# An antibody against a helical face of MazG

A tryptophan offers its broad ring among the charged and polar side chains on one helical face of our target, the putative catalytic core domain-containing NTP pyrophosphohydrolase MazG protein of Lacticaseibacillus paracasei. The binder is an antibody Fv. Every structure and outcome here comes from computation, not from measurement.

The target: MNGKEFEALLDDVKNQLKTIRMYANTGDDGNAHGYEDDLYWFVMNAIREKNMTMEQAKQLINESFKARDIDFSHWYE

The starting design: VH: EVQLVESGGGLVKPGGSLKLSCAASGFTFEDYKMSWVRQTPEKRLEWVAMITPGDGETYYPDSVKGRFTISRDNAKNTLYLQMSSLRSEDTAMYYCARNLPLRRFDYWGQGTLVTVSA VL: DIQMTQSPASQSASLGESVTITCLASQTVFNVLAWYQQKPGKSPQLLIYAADKLADGVPSRFSGSGSGTKFSFKISSLQAEDFVSYYCQQGDEYSWTFGGGTKLEIK

A model of the two together, with the target as the first chain:
């Protein structure tokens, strides 16, 4: 995947993280969790569907895992 | 590459029923959230149904809840909309759309026209 | 439901000019807002998501801004193919709603 295409994809992931943080900061853990699930799906689907290097895939995964550090309930219930 | 092709539209009387289909290709259909979105004669766009991946949970706005049923056949790469108790206000072009995160629709079909008229 | 008030309903402009379209949400949608283009007889096409992110393959003359309840969409250096209809859309809490649309007409 060329650098500009990959940077756009990585930026999409960062913007999804921003949305998760916005909902978590208001205490809306249900929506925060829903957007977190969408983020993990997005990364897995991008790796499956797009032609990227292992380095690009690892970088995308590592960026998405920042969602685990956001302060909200990561489990339904 | 990604293609969504709707079919099954037509003329139907109030109170009638109609089932729409959307044939999907060029992507792993079963892994995507999918929606139906309609456009009225006044050009207003309205979301009417969404189904999650796999055997999927379904979601509807109040305007169609209880009357419309979205479903999917992942083996056939086909999305369905069963409409019943149709009203004149259900007259619209019905689009099949693919959902992405952050609640956006990245691919749309060309639509199928449903006309509800006495 | 979150209501989206899109303005103007129609706008005239000349080639090479810039235009701005506004959407107001009845309550905060944070940054979860998209913009679509619709050519006559065609389905909508995604231009912008998350308020200010260009979708793949969309020219840089299109831009979006805003957060919360007020959002703007701008087309710089209008080209002939840009004189079509535009819609905003919010997606908070499974209540996807669209603005009423803006038809852009060549002067």
């Amino acid at each position: 995947m060329n650098g500009k295409e990959f940077e756009a994809l990585l930026d999409d992931v960062k913007n999804q993280l921003k949305t998760i943080r916005m909902y978590a900061n208001t205490g809306d853990d249900g929506n925060a969790h829903g957007y977190e699930d969408d983020l993990y799906w997005f990364v897995m689907n991008a790796i499956r569907e797009k032609n990227m290097t292992m380095e690009q895939a690892k970088q995308l995964i590592n960026e998405s895992f920042k969602a685990r550090d956001i302060d909200f309930s990561h489990w339904y219930e | 590459e990604v293609q969504l092709v709707e079919s099954g539209g037509g003329l139907v009387k109030p109170g009638g029923s109609l089932k729409l289909s959307c044939a999907a290709s060029g992507f792993t259909f079963e892994d995507y959230k999918m929606s139906w979105v309609r456009q009225t004669p006044e050009k207003r766009l309205e979301w009417v149904a969404m189904i999650t991946p796999g055997d999927g949970e379904t979601y509807y706005p109040d305007s169609v809840k209880g009357r419309f049923t979205i479903s999917r056949d992942n083996a056939k790469n086909t999305l369905y909309l069963q409409m019943s108790s149709l009203r004149s206000e259900d007259t619209a072009m019905y689009y099949c759309a693919r959902n992405l995160p952050l609640r956006r629709f990245d691919y749309w079909g060309q639509g199928t026209l449903v006309t509800v008229s006495a | 439901d979150i209501q989206m008030t899109q303005s103007p309903a129609s706008q005239s402009a000349s080639l090479g000019e810039s235009v701005t379209i506004t959407c107001l949400a009845s309550q905060t949608v944070f940054n979860v807002l998209a913009w679509y283009q619709q050519k006559p007889g065609k389905s909508p096409q995604l231009l912008i998501y998350a308020a200010d992110k260009l979708a793949d393959g969309v020219p840089s003359r299109f831009s979006g801004s805003g957060s919360g309840t007020k959002f703007s969409f701008k087309i710089s250096s209008l080209q002939a193919e840009d004189f079509v209809s535009y819609y905003c859309q919010q997606g908070d809490e499974y209540s996807w709603t669209f603005g009423g649309g803006t038809k852009l007409e060549i002067k």

Binder residues are marked VH or VL and numbered sequentially along each chain; unmarked residues are the target's. Each variant is built on the current lead, the best design so far, and compared with it.

## The center of the site and its edges

Is a variant with VH Pro101Leu, VL Phe30Leu and VL Asn31Asp worth pursuing? The proline nestles among Gln16, Asp38, Trp41 and Phe42. The phenylalanine lies against Met22, Tyr23 and Thr26, while the asparagine hydrogen-bonds to Thr19 and touches Met22.

No, it is predicted to bind far worse. No reliable pose emerges, so there are no new contacts to inspect.

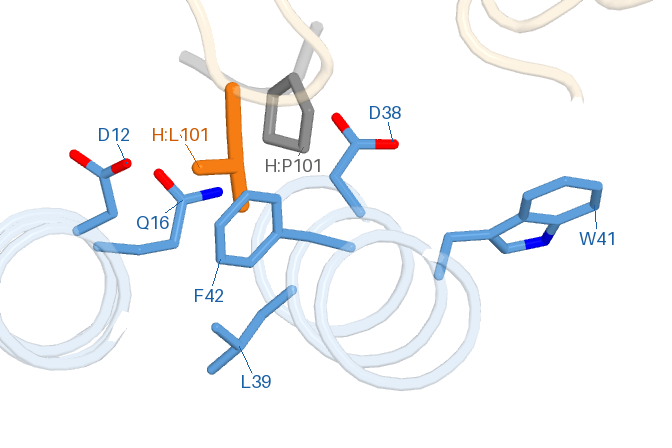
VH Pro101Leu near Gln16, Asp38, Trp41 and Phe42, with the old side chain gray, the new one orange and the target blue. Each close-up shows one of several predicted models, with close polar atoms joined by dashes; the text goes by what most predictions agree on, which may be fewer bonds.

Do VH Lys33Ile, VH Pro101Ile and VL Asp52Ser strengthen binding? The lysine forms a salt bridge with Asp38, the proline sits beside Trp41, and the aspartate has no lasting contact.

No, predicted binding gets much weaker, with no dependable pose. Isoleucine can neither pair with an acid nor constrain a backbone as proline does, and either loss could matter.

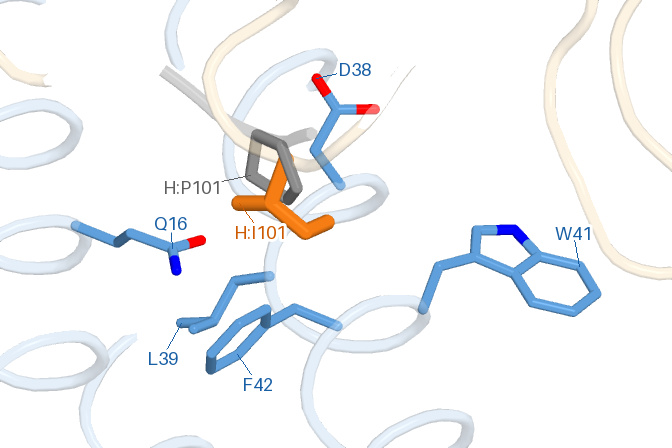
VH Pro101Ile beside Gln16, Asp38, Trp41 and Phe42.

What happens with VH Thr28Trp and VL Ala50Asn? The threonine rests on Arg48 and hydrogen-bonds to Glu49; the alanine makes no regular contact.

Predicted binding improves, and this becomes the current lead. The tryptophan lies against Arg48 and Glu49, and the asparagine hydrogen-bonds to Thr19. A broad ring suits those long side chains, though either swap could explain the gain.

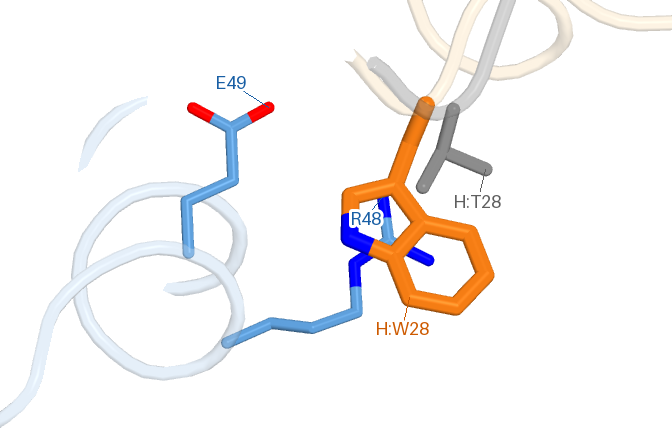
VH Thr28Trp next to Arg48 and Glu49.

## The VH loops around Trp41

What do VH Leu100Met, VH Pro101Leu and VL Glu93Asp do to binding? The leucine leans on Trp41, the proline on Trp41 and its neighbors, and the glutamate sits near the like-charged Asp28.

They severely impair predicted binding, and the pose is unresolved. Two swaps are conservative, so suspicion falls on losing the proline.

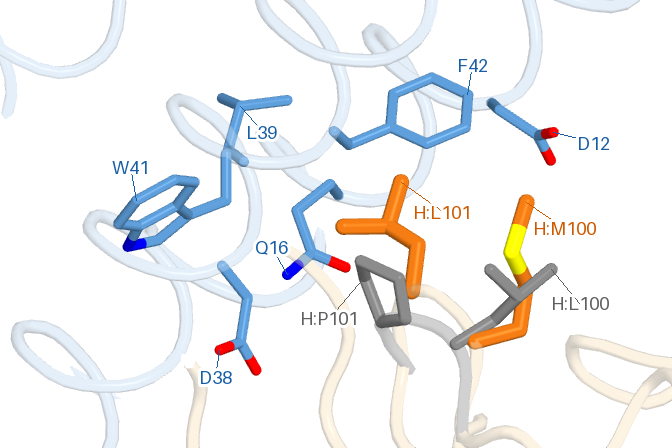
VH Leu100Met and VH Pro101Leu near Gln16, Asp38, Trp41 and Phe42.

Which way does binding move with VH Tyr32Phe, VH Leu102Val and VH Arg104Ser? The tyrosine touches Trp41, Asn45 and Glu49, hydrogen-bonding to the latter two. The leucine spans Asn15, Gln16, Thr19 and Tyr35, and the arginine pairs with Asp12.

Downward, by prediction. Phenylalanine keeps only Asn45, valine only Gln16, and serine loses the salt bridge. New charge pairs, VH Arg98 with Glu49 and VH Arg103 with Asp38, apparently cannot make up for the shorter reach.

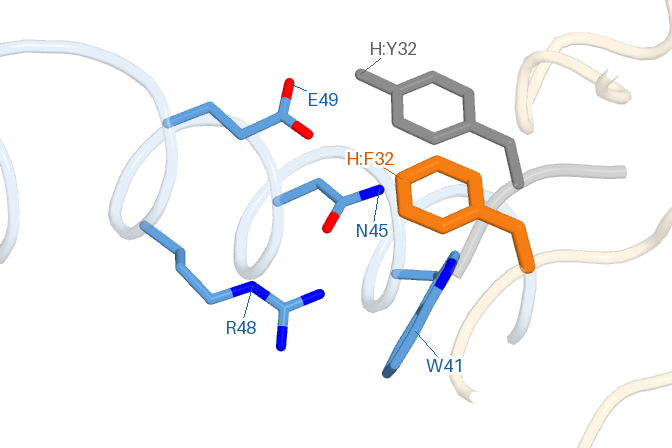
VH Tyr32Phe with Trp41, Asn45, Arg48 and Glu49.

Do VH Pro101Phe and VH Leu102Ile improve binding? These neighbors together cover the surface from Asn15 and Thr19 across to Trp41 and Phe42.

No, modelled binding is far worse, and the pose shifts. Phenylalanine reaches Asp12 but gives up Trp41, while isoleucine only grazes Gln16. VH Asp31 also loses its backbone hydrogen bond to Trp41. The loop's shape seems to count for more than hydrophobic bulk.

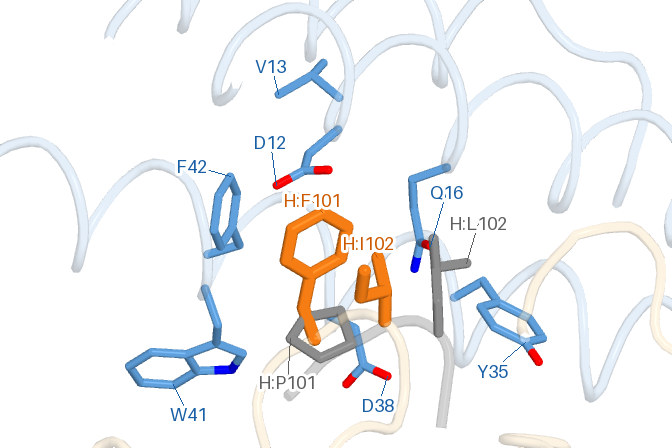
VH Pro101Phe and VH Leu102Ile among Asp12, Gln16, Tyr35, Trp41 and Phe42.

Is the combination of VH Phe27His, VH Asp31Ile and VH Tyr32Phe worth pursuing? The phenylalanine brushes Glu49. The aspartate pairs with Arg48 and makes that backbone bond to Trp41, and the tyrosine hydrogen-bonds to Asn45 and Glu49.

No, it is expected to bind far worse, and no credible pose appears. Removing both a carboxylate and a hydroxyl may leave this polar patch short of partners.

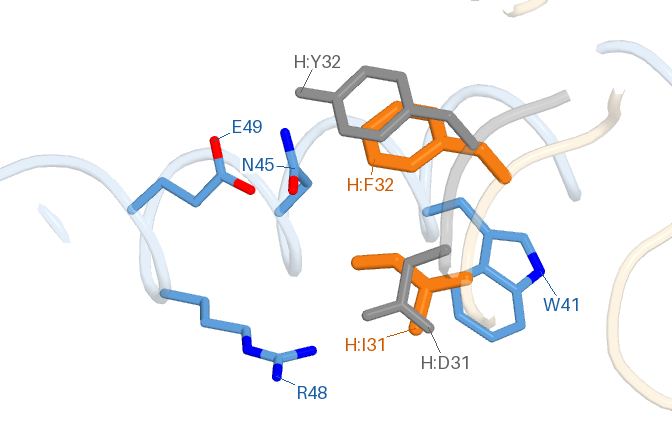
VH Asp31Ile and VH Tyr32Phe near Trp41, Asn45, Arg48 and Glu49.

## Along the helices, from Glu49 to Asn15

Do VH Tyr32Ser, VH Glu57Lys and VL Lys53Ser strengthen binding? The tyrosine lies across Trp41, Asn45 and Glu49, the glutamate has no persistent contact, and the lysine rests on Asn15.

Yes, predicted binding strengthens greatly, and all three swaps enter the current lead. VL Ser53 hydrogen-bonds to Asn15, VH Ser32 just skims Trp41, and VH Lys57 makes no stable contact. VH Arg98 now pairs with Glu49, VH Leu100 reaches Phe42 and VH Arg103 hydrogen-bonds to Tyr35, although VL Asp92 loses its bond to Tyr23. Smaller side chains may let the loops settle better. The tyrosine's hydrogen bonds are evidently dispensable here.

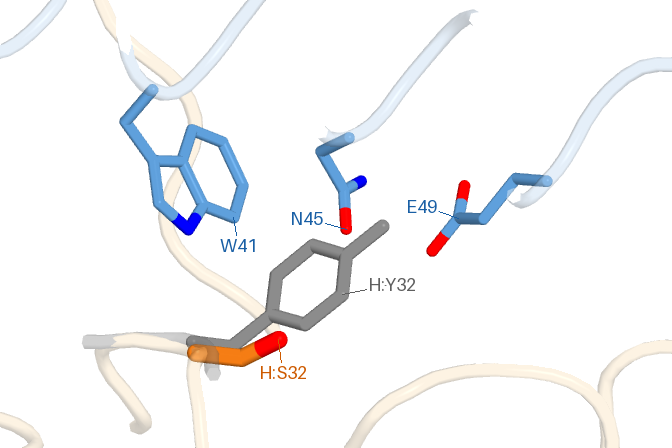
VH Tyr32Ser beside Trp41, Asn45 and Glu49.

What happens with VH Leu100Val, VL Phe30Tyr and VL Asp52Gly? The leucine contacts Trp41 and Phe42, the phenylalanine covers Met22, Tyr23 and Thr26, and the aspartate grazes Asn15 and Lys18.

Predicted binding deteriorates. Tyrosine keeps the same partners, but valine and glycine lose touch with the target. Valine is probably too short to reach the aromatic pair.

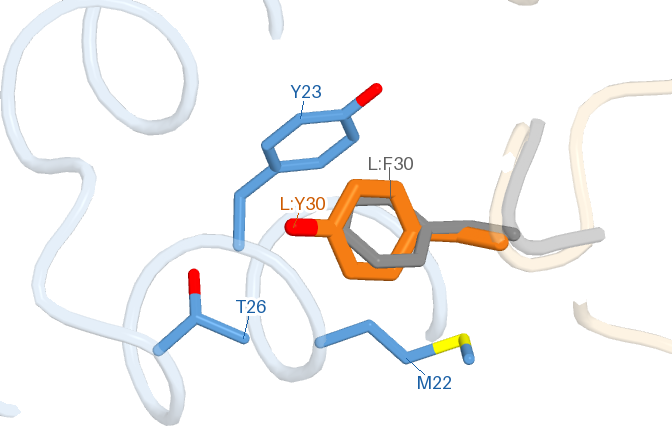
VL Phe30Tyr against Met22, Tyr23 and Thr26.

What do VH Trp28Asp, VH Asp31Phe and VL Asn50Ala do? The tryptophan lies on Arg48, and the aspartate pairs with that arginine and bonds to Trp41. The asparagine now hydrogen-bonds to Thr19 and the Asn15 backbone.

They impair modelled binding. VH Asp28 takes over the Arg48 salt bridge but sits near the negative Glu49. VH Phe31 keeps the backbone bond to Trp41 and lies on Arg48, while VL Ala50 simply touches Asn15. Trading the places of ring and acid may cost something through charge repulsion.

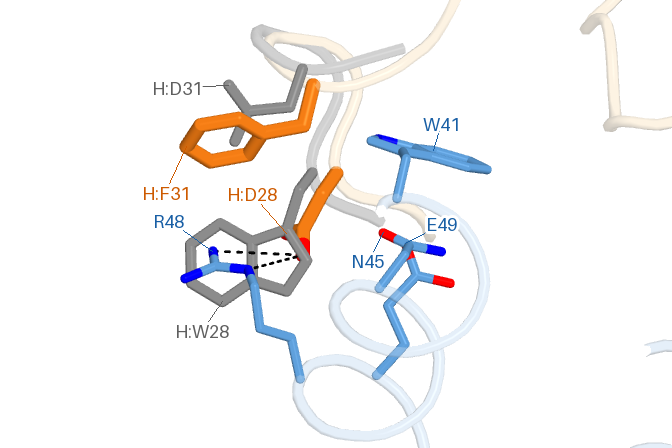
VH Trp28Asp and VH Asp31Phe with Trp41, Arg48 and Glu49.

Which way does binding move with VH Trp28Thr, VL Asn50Ala and VL Ser53Lys, each a return to the starting residue? The tryptophan covers Arg48, the asparagine bonds to Asn15 and Thr19, and the serine bonds to Asn15.

Sharply downward, by prediction. Threonine hydrogen-bonds to Glu49, alanine loses contact, and lysine hardly reaches Asn15. VH Leu100 comes away from Trp41 and Phe42, and VH Asp31 loses its backbone bond. VH Ser32 and VH Lys57 therefore seem insufficient to sustain the gains alone.

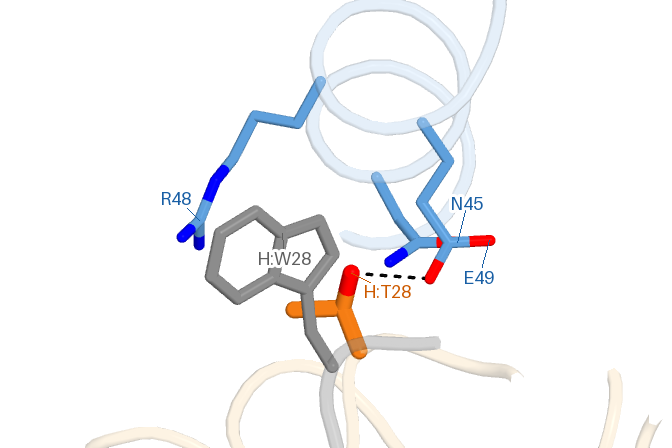
VH Trp28Thr near Asn45, Arg48 and Glu49.

Do VH Ser32His, VH Leu102Ala and VL Asp56Ser improve binding? The serine skims Trp41, and the leucine spans Asn15, Gln16, Thr19 and Tyr35. The aspartate touches Ala8, near the like-charged Glu5.

No, predicted binding is much worse. Histidine meets Asn45, alanine only brushes Gln16 and Tyr35, and the new serine loses contact. VH Leu100 and VH Pro101 both leave Trp41. Like valine and isoleucine, alanine seems unable to fill the leucine's space.

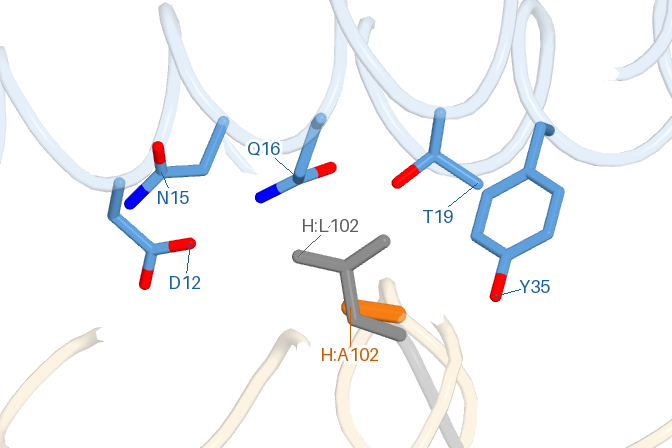
VH Leu102Ala facing Asn15, Gln16, Thr19 and Tyr35.

## The Arg48 and Thr19 patches

Is a variant with VH Asp31Trp, VH Pro101Asn and VL Val32Thr worth pursuing? The aspartate links Trp41 and Arg48, the proline sits against Trp41 and Phe42, and the valine lightly touches Thr19 and Tyr35.

No, it is predicted to bind far worse, with no trustworthy pose. Losing both the salt bridge and the proline's rigid ring is a plausible cause.

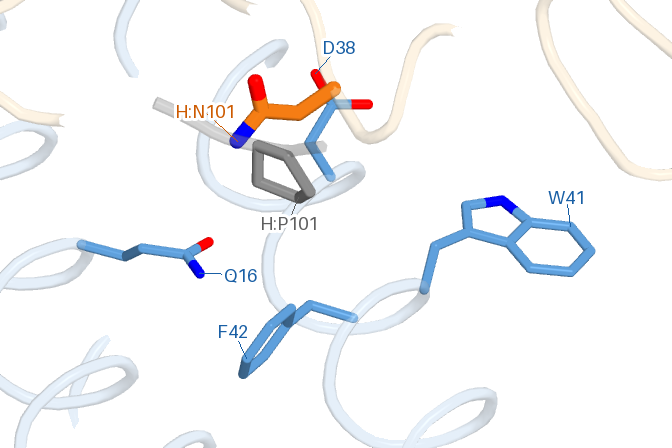
VH Pro101Asn among Gln16, Asp38, Trp41 and Phe42.

Do VH Trp28Asp, VL Asn31Ser and VL Asp52Gly strengthen binding? The tryptophan rests on Arg48, the asparagine bonds to Thr19 and touches Met22, and the aspartate grazes Asn15 and Lys18.

No, computed binding gets far weaker, and the pose is uncertain. Serine may be too short for Thr19, and the new acid may repel Glu49, but there are no contacts to confirm either idea.

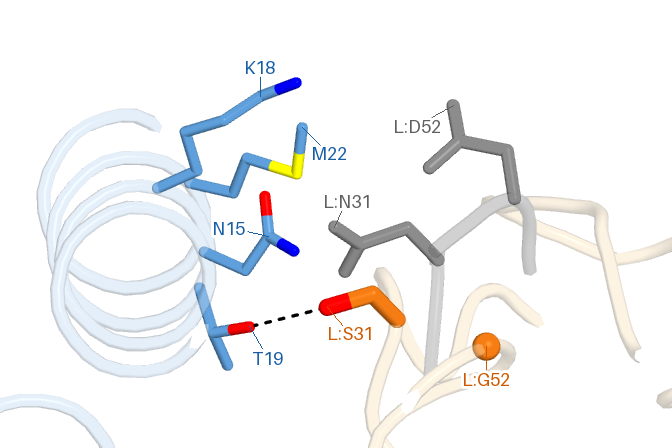
VL Asn31Ser and VL Asp52Gly near Asn15, Lys18, Thr19 and Met22.

What happens with VH Asp31Ser and VH Arg98Gly? The aspartate forms a salt bridge with Arg48, and the arginine forms one with Glu49.

Predicted binding deteriorates badly, leaving no convincing pose. These adjacent target charges probably need their partners, though glycine might also loosen the base of CDR-H3.

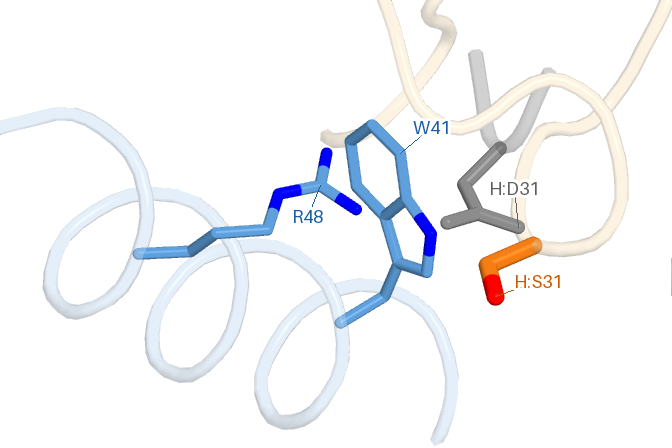
VH Asp31Ser beside Trp41 and Arg48.

## The rim near Glu5, Asn15 and Tyr35

What do VH Phe27Leu, VL Asn50Met and VL Asp56Met do? The phenylalanine brushes Glu49, the asparagine bonds to Asn15 and Thr19, and the aspartate touches Ala8 near Glu5.

They impair predicted binding. Leucine still brushes Glu49, VL Met50 lies on Asn15, and VL Met56 rests on Glu5 and Ala8. The like-charge pairing disappears, but so do the VH Lys33 salt bridge with Asp38 and contacts with Tyr35 and Thr26. Those distant losses may outweigh any local relief.

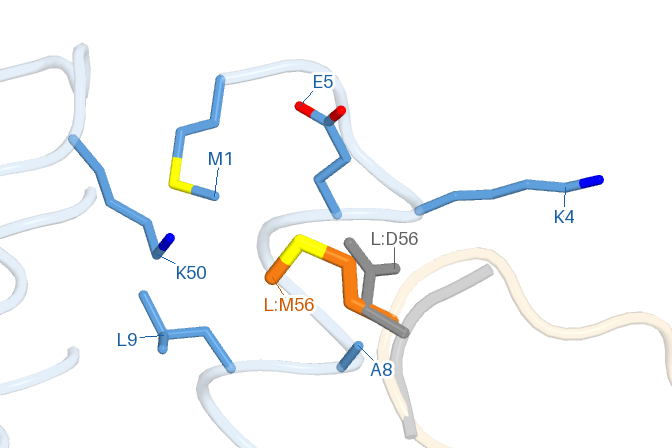
VL Asp56Met near Glu5 and Ala8.

Which way does binding move with VH Arg103Lys and VL Asn50Ala? The arginine lies on Tyr35 and hydrogen-bonds to it, and the asparagine bonds to Thr19 and the Asn15 backbone.

Upward, by prediction, and both swaps are kept. Lysine stays against Tyr35 without the hydrogen bond, alanine touches Asn15, and VL Tyr49 gains a hydrogen bond to Asn15. That bond also appears in lower-ranked variants, so the contacts do not really explain the gain. The asparagine is apparently unnecessary here.

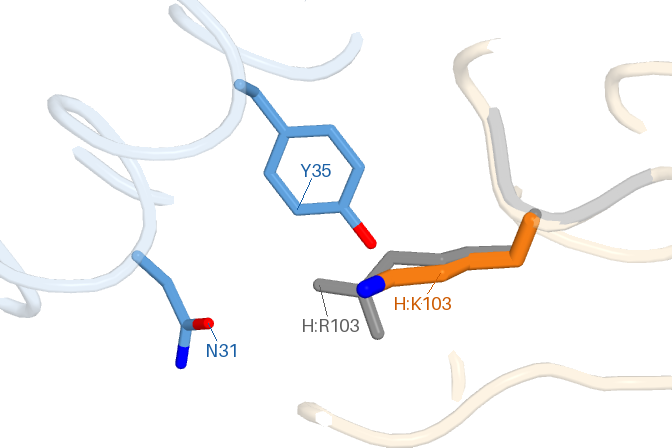
VH Arg103Lys beside the target's Asn31 and Tyr35.

## What this target wants

That variant is the best overall, with a confidently modelled interface and far better predicted binding than the start. It carries VH Thr28Trp, VH Tyr32Ser, VH Glu57Lys, VH Arg103Lys and VL Lys53Ser.

Its sequence: VH: EVQLVESGGGLVKPGGSLKLSCAASGFWFEDSKMSWVRQTPEKRLEWVAMITPGDGKTYYPDSVKGRFTISRDNAKNTLYLQMSSLRSEDTAMYYCARNLPLKRFDYWGQGTLVTVSA VL: DIQMTQSPASQSASLGESVTITCLASQTVFNVLAWYQQKPGKSPQLLIYAADSLADGVPSRFSGSGSGTKFSFKISSLQAEDFVSYYCQQGDEYSWTFGGGTKLEIK

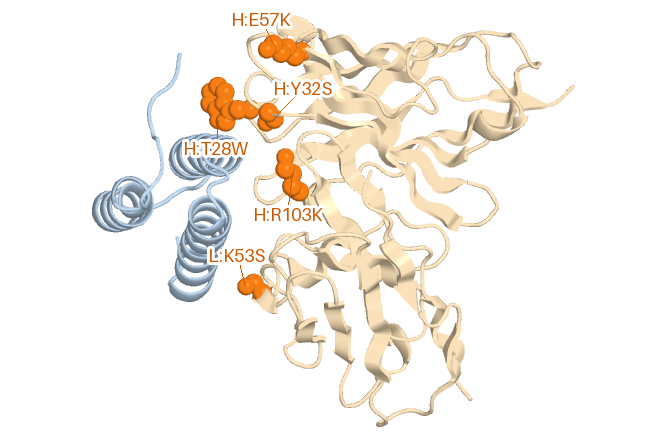
The whole final complex, with the target pale blue, the binder pale orange and side chains that differ from the start as orange spheres.

Because swaps come in groups, preferences at single positions are inferences. The predictions favor a closely fitted CDR-H3: VH Leu100 on Trp41, VH Pro101 against Trp41 and Phe42, and VH Leu102 between Thr19 and Tyr35. Every variant that replaces the proline fares far worse.

Around that core, they favor complementary charges: VH Asp31 for Arg48, VH Arg98 for Glu49, VH Lys33 for Asp38 and VH Arg104 for Asp12. Aromatic rings suit the edges, with VH Trp28 over Arg48 and VL Phe30 over Met22 and Tyr23. VL Asn31 supplies a hydrogen bond to Thr19. Small residues work at VH 32, VL 50 and VL 53, as does lysine at VH 103 against Tyr35.

The predictions argue against shortening or reshaping the CDR-H3 leucines, placing an acid at VH 28 beside Glu49, and stripping Arg48 and Glu49 of their charged partners.